Client: The target is a thermonuclease family protein: MTDETDLYFYKATVRRVVDGDTVDLDVDLGMKCHVHERIRFNNFDAPETYGVKKDSEEYQRGLAAKIELQTLLPVGREVFVKTFKDKTGKYGRYIAQIFTGGINVGEFMVSSGHEK

The starting minibinder is: MTMEEKEELYEKLLSMSEDEMREYMRENGERYAKQPTLDDLLKFVEYAFPRATNENVKQAIRIMAQSLIREIMKQQ

Folding the sequences together gives this model.
Amino acid sequence: MTDETDLYFYKATVRRVVDGDTVDLDVDLGMKCHVHERIRFNNFDAPETYGVKKDSEEYQRGLAAKIELQTLLPVGREVFVKTFKDKTGKYGRYIAQIFTGGINVGEFMVSSGHEK
Amino acid sequence: MTMEEKEELYEKLLSMSEDEMREYMRENGERYAKQPTLDDLLKFVEYAFPRATNENVKQAIRIMAQSLIREIMKQQ
Repeated sequence: MTDETDLYFYKATVRRVVDGDTVDLDVDLGMKCHVHERIRFNNFDAPETYGVKKDSEEYQRGLAAKIELQTLLPVGREVFVKTFKDKTGKYGRYIAQIFTGGINVGEFMVSSGHEK
Repeated sequence: MTMEEKEELYEKLLSMSEDEMREYMRENGERYAKQPTLDDLLKFVEYAFPRATNENVKQAIRIMAQSLIREIMKQQ
């Protein structure tokens, strides 16, 4: 529902790309309040690089995803993040969508062929 | 990419519009993809983006990276 999702929409600044589907953000909550959060996409799942052999196709595909995500989300870039009801994903990450330049980044990564 | 190839490409990035870079990579991307790994490309992108002086250069780097990813993955 649009009204519920509007309550969880924030401006943020990219701190770093962790891997092909995980980004550290400085999230502006308003009222002079900023938090540093690790965000995982709710709408995109990248190939794994952790615990995977570096010469494997999955590792190489995961590295390709990370490279492309870094070109979309360079350090310092302003983005909008839409979070979901304080859900915490695997490894203590928030689940969210990220928007920049009028595009949904997770959807862009899927359409670019990076989905696991 | 060798260091010499990286320097050559960087100089071209500084002189090209977005459309010029697309055409250049269409004609030359395979050449630049012969030796680098994706790990090499990651390191280059991490080096180049903080040093890019304006949005046109950043966009050219993005286009170059997208082309090189595709070419490197074809060769594997």

Consultant: Every structure and binding verdict here comes from computation, not experiment.

Client: For binding to the target, is L41Y/M73H an upgrade or a downgrade?

Consultant: A predicted downgrade. Binder L41 originally rests against target I67, and binder M73 against target R61. The variant has no reliable docked position, so its contacts are unknown. The start remains the running best.

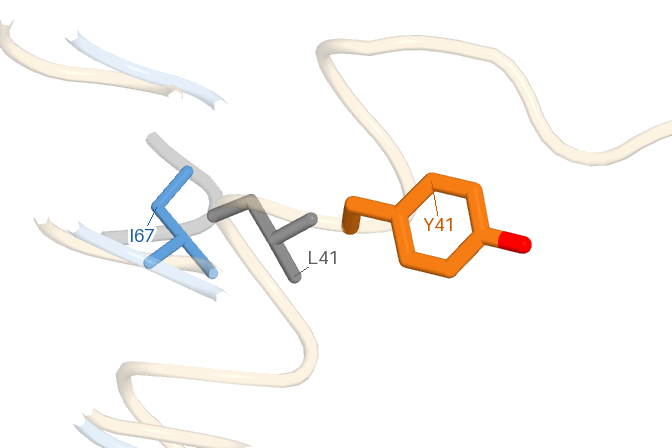
L41Y overlaid on the earlier pose near target I67, with the old side chain gray, the new one orange and target residues blue. Each close-up shows one of several predicted models, with close polar atoms joined by dashes; some don't hold up in repeat predictions, and the text doesn't count them.

Client: What happens to binding if we go with L38W/E46P?

Consultant: Predicted binding weakens, with no dependable pose. L38 nestles among target Q60, L63, A64 and I67, and E46 hydrogen-bonds to target Q70. Tryptophan may crowd that patch, and proline may distort the binder's helix.

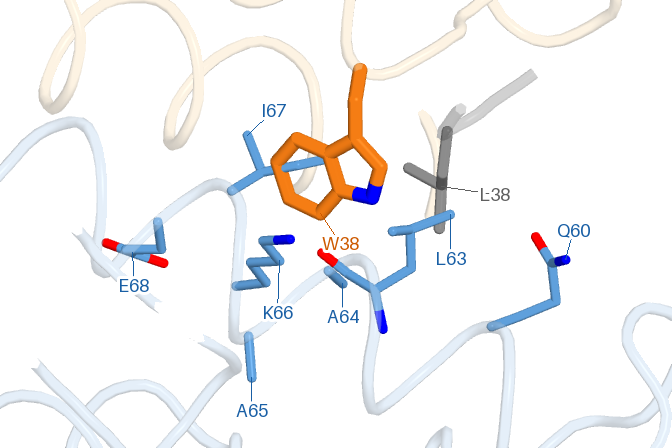
L38W overlaid on the earlier pose near target Q60, L63, A64 and I67.

Client: Does L41Y/Q76T leave binding unchanged?

Consultant: No, computed binding goes down and the pose is uncertain. Q76 hydrogen-bonds to target Q60, which threonine may not reach. Both L41Y variants lose, hinting that tyrosine fits poorly against target I67, though it never appears alone.

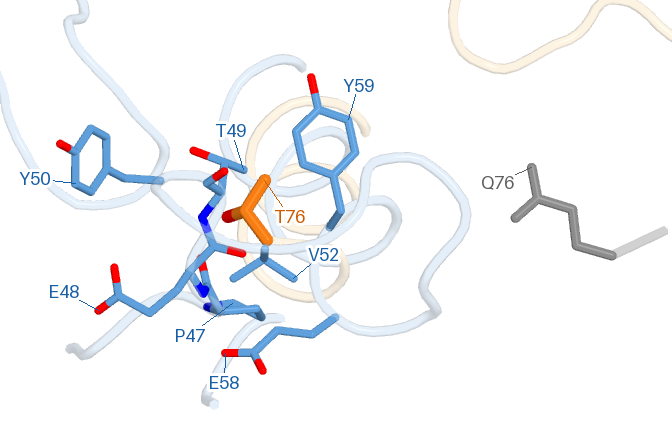
Q76T overlaid on the earlier pose, with target Y50, E58 and Y59.

Client: Does V45I reduce the binder's affinity for the target?

Consultant: Yes, the predicted affinity drops, and the binder has no settled placement. V45 only grazes target I67, Q70 and T71, so its contacts don't explain why an extra methyl group hurts.

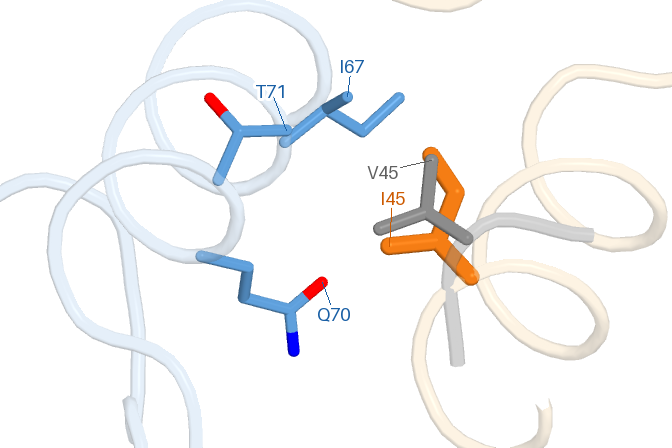
V45I beside target I67, Q70 and T71.

Client: Is E46A/I69E an upgrade or a downgrade?

Consultant: A modelled downgrade, without a trustworthy pose. Alanine cannot keep E46's hydrogen bond to target Q70. I69 lies against target I67 and E68, where glutamate would face a greasy side chain and a like charge. Either could matter.

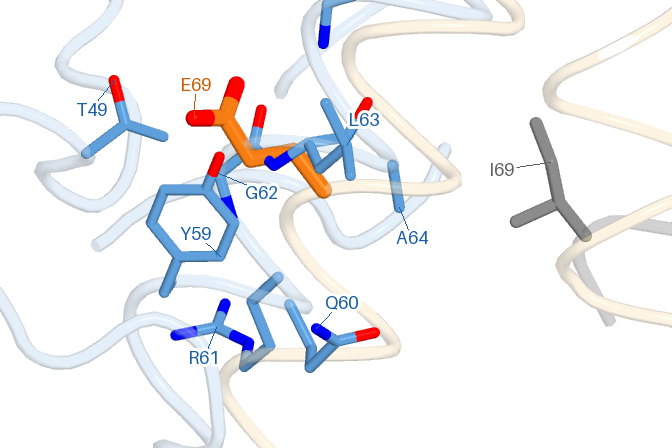
I69E overlaid on the earlier pose, with target Q60, L63 and A64.

Client: What happens with E46L/R62T?

Consultant: Binding is predicted to weaken, and the docking is unresolved. Leucine cannot hydrogen-bond to target Q70, while threonine probably forfeits R62's bond to the backbone of target T71. This round cannot separate them.

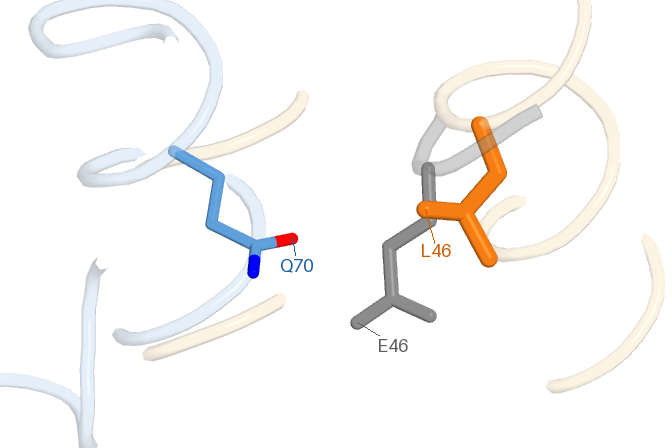
E46L overlaid on the earlier pose near target Q70.

Client: Does F49I/A65E leave binding unchanged?

Consultant: No, expected binding falls, with no convincing pose. F49 covers target T71 and P74, perhaps beyond isoleucine's reach. A65 just brushes target T71, where glutamate may be awkward. The running best is still the start.

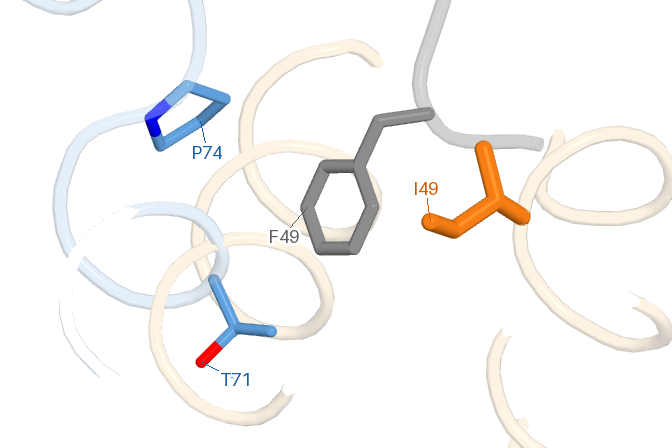
F49I overlaid on the earlier pose near target T71 and P74.

Client: Does R62T alone reduce affinity?

Consultant: No, it raises predicted affinity and becomes the running best. Threonine gives up the backbone hydrogen bond but still touches target T71, and it removes a positive charge near target R77, probably relieving repulsion. Binder M73 also gains target A64, while binder Q76 loses its packing against target Q60. This points to E46L as the liability in the earlier pair.

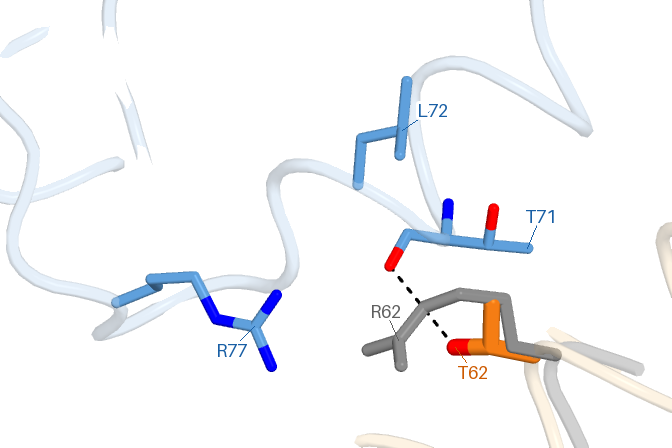
R62T beside target T71, L72 and R77.

Client: Is F49N/M73E an upgrade or a downgrade?

Consultant: A large predicted downgrade, with no credible pose, so we drop it. F49 lies over target T71 and P74, and M73 over target R61 and A64. Polar replacements plausibly weaken both hydrophobic contacts.

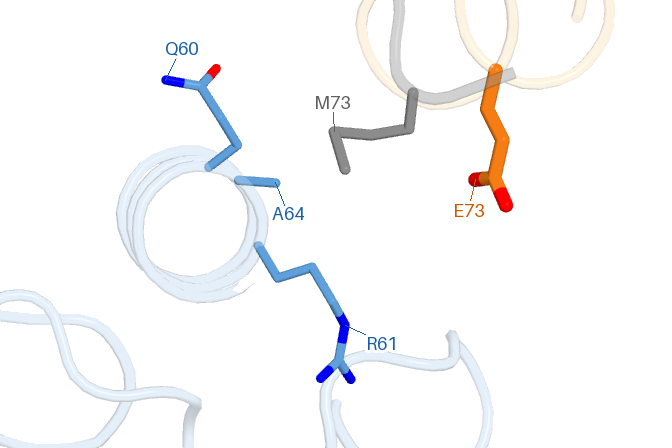
M73E overlaid on the earlier pose near target Q60, R61 and A64.

Client: What happens if we go with F49M/Q66R?

Consultant: Modelled binding improves, and both mutations join the running best. Flexible methionine keeps phenylalanine's contacts with target T71 and P74. Binder Q66's hydrogen bond to target E68 becomes a salt bridge, a plausible but unisolated source of the gain. Elsewhere, binder V45 and E46 settle against target Q70, while binder E55 loses a salt bridge to target R77.

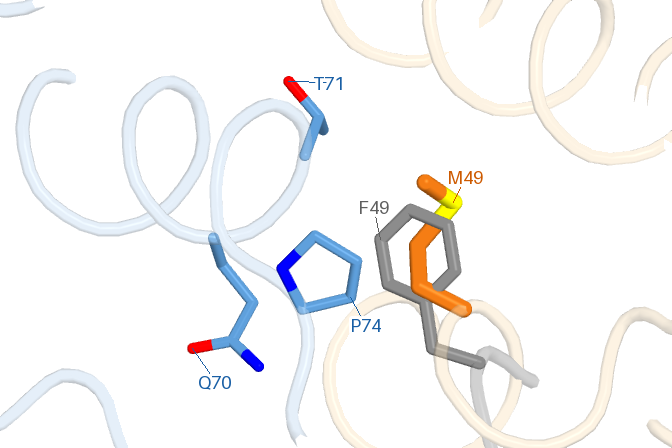
F49M beside target Q70, T71 and P74.

Client: Does D39E/K58E leave binding unchanged?

Consultant: No, predicted binding goes up, and both carry forward. D39 hardly reaches target L63, whereas the longer glutamate leans on it and hydrogen-bonds to target Y59. K58E turns a like-charge encounter with target R77 into a salt bridge. Either or both could be responsible.

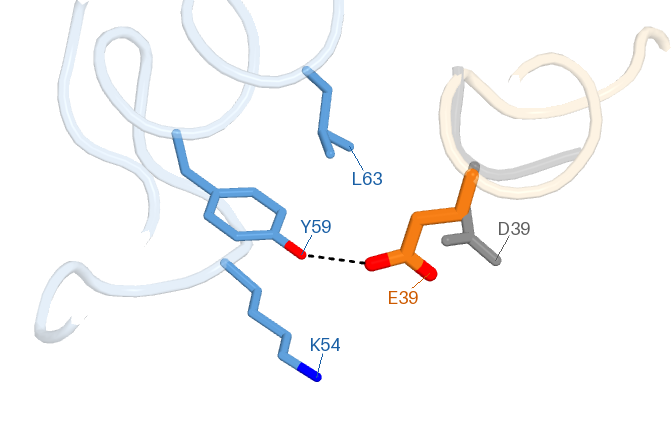
D39E beside target K54, Y59 and L63.

Client: Does P50F/T62V reduce affinity?

Consultant: Yes, sharply in the predictions, so the running best stands. P50 touches target P74, while phenylalanine meets target V75 instead. Valine keeps threonine's contact with target T71 but lacks its hydroxyl. These modest contact changes don't explain so large a loss.

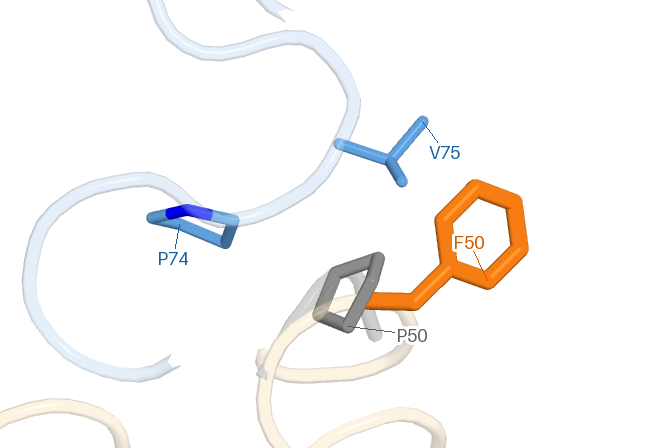
P50F beside target P74 and V75.

Client: Is L38Y/R66Y an upgrade or a downgrade?

Consultant: A steep computed downgrade, with the binder's placement uncertain. Tyrosine cannot reproduce R66's salt bridge to target E68, and it may fit badly where L38 meets target Q60, L63 and I67. We keep neither.

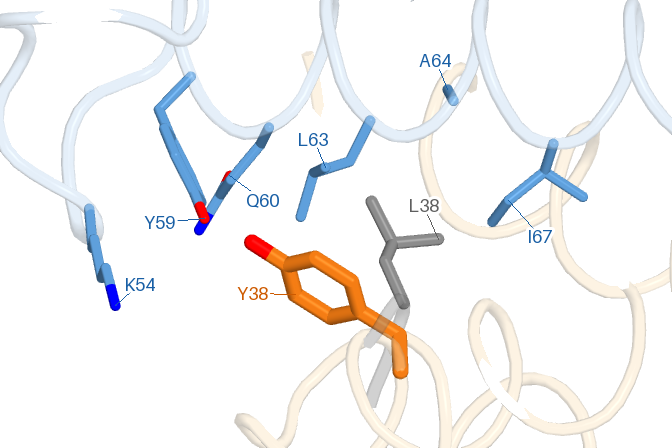
L38Y overlaid on the earlier pose near target Q60, L63 and I67.

Client: What happens with P36M/I69V?

Consultant: Binding is expected to improve, making this the running best. I69 touches target I67, and the smaller valine touches both I67 and A64, perhaps letting the helices sit closer. Neither residue at binder loop position 36 makes lasting target contact, though an indirect effect is possible.

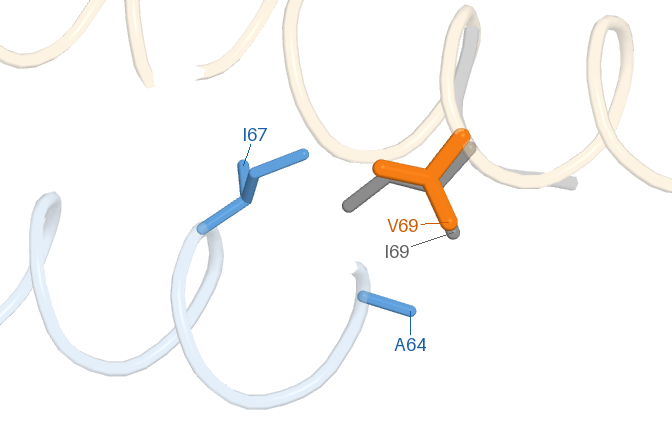
I69V beside target A64 and I67.

Client: Does L38A/V45I leave binding unchanged?

Consultant: No, predicted binding falls steeply, so both are dropped. Alanine keeps target L63 but loses leucine's contacts with target Q60 and I67. Isoleucine still meets target Q70, and new contacts near the binder's C-terminus don't compensate. The lost leucine packing is a likely cause, but V45I also hurts on its own in the starting design.

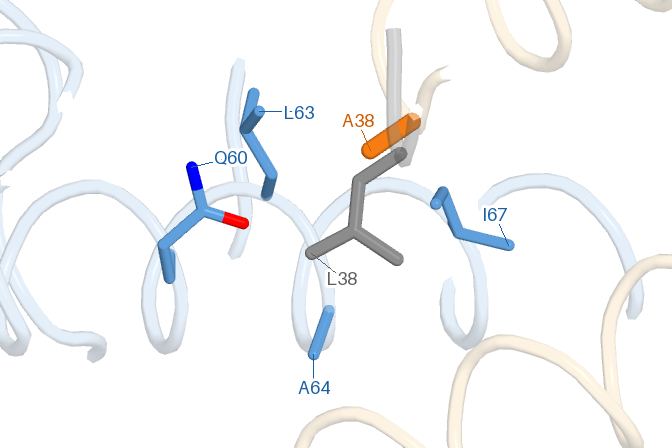
L38A beside target Q60, L63, A64 and I67.

Client: Does R31E/E46T reduce affinity?

Consultant: No, predicted affinity stays about the same, and the running best is unchanged. Binder position 31 has no persistent target contact either way. E46 by now simply rests against target Q70, and threonine does likewise, which may explain the tolerance.

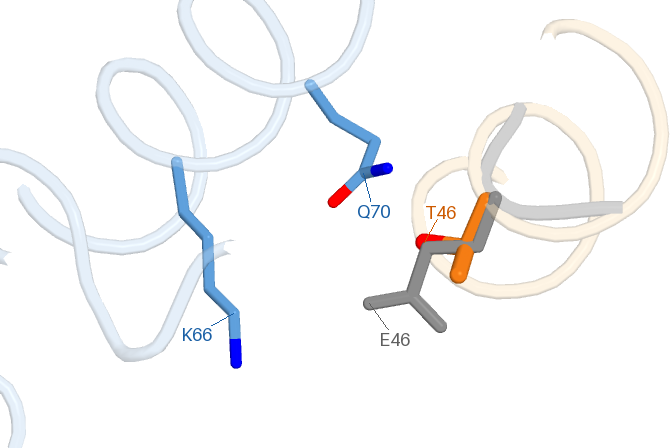
E46T beside target K66 and Q70.

Client: Which design is best overall?

Consultant: The one carrying P36M/D39E/F49M/K58E/R62T/Q66R/I69V, with a confidently modelled interface and far better predicted binding than the start: MTMEEKEELYEKLLSMSEDEMREYMRENGERYAKQMTLEDLLKFVEYAMPRATNENVEQAITIMARSLVREIMKQQ

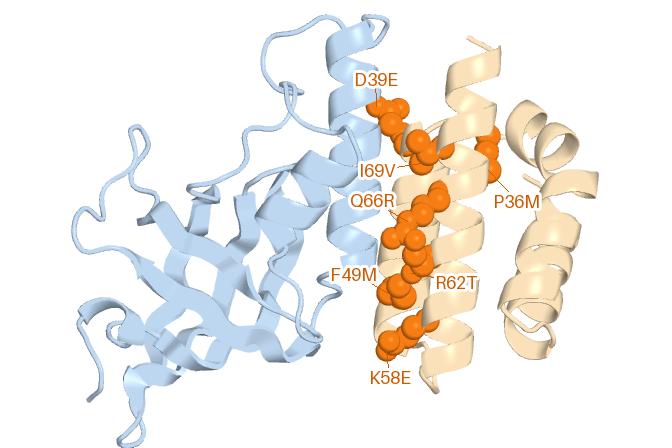
The final complex, with the target pale blue, the binder pale orange and side chains that differ from the start as orange spheres.

Client: What does this target want from a binder?

Consultant: The predictions favor moderately sized hydrophobic side chains along the target helix bearing L63, A64 and I67: binder L38, L41, L42 and V69, with V45 against target Q70. Binder M49 and P50 cover the region around target P74, while M73 and Q76 meet target Q60.

Around that core, they favor complementary polar groups: binder E58 for target R77, binder R66 for target E68, and binder E39 for target Y59. At binder position 62, small, neutral threonine beats arginine, the only gain traced to a single mutation. Position 46 appears to accept glutamate or threonine, both polar.

They disfavor isoleucine at binder position 45 and positive charge near target R77. With less certainty, because these mutations come in pairs, avoid aromatics at binder positions 38, 41, 50 and 66, alanine at 38, nonpolar residues at 46, and polar replacements at 49, 69 and 73.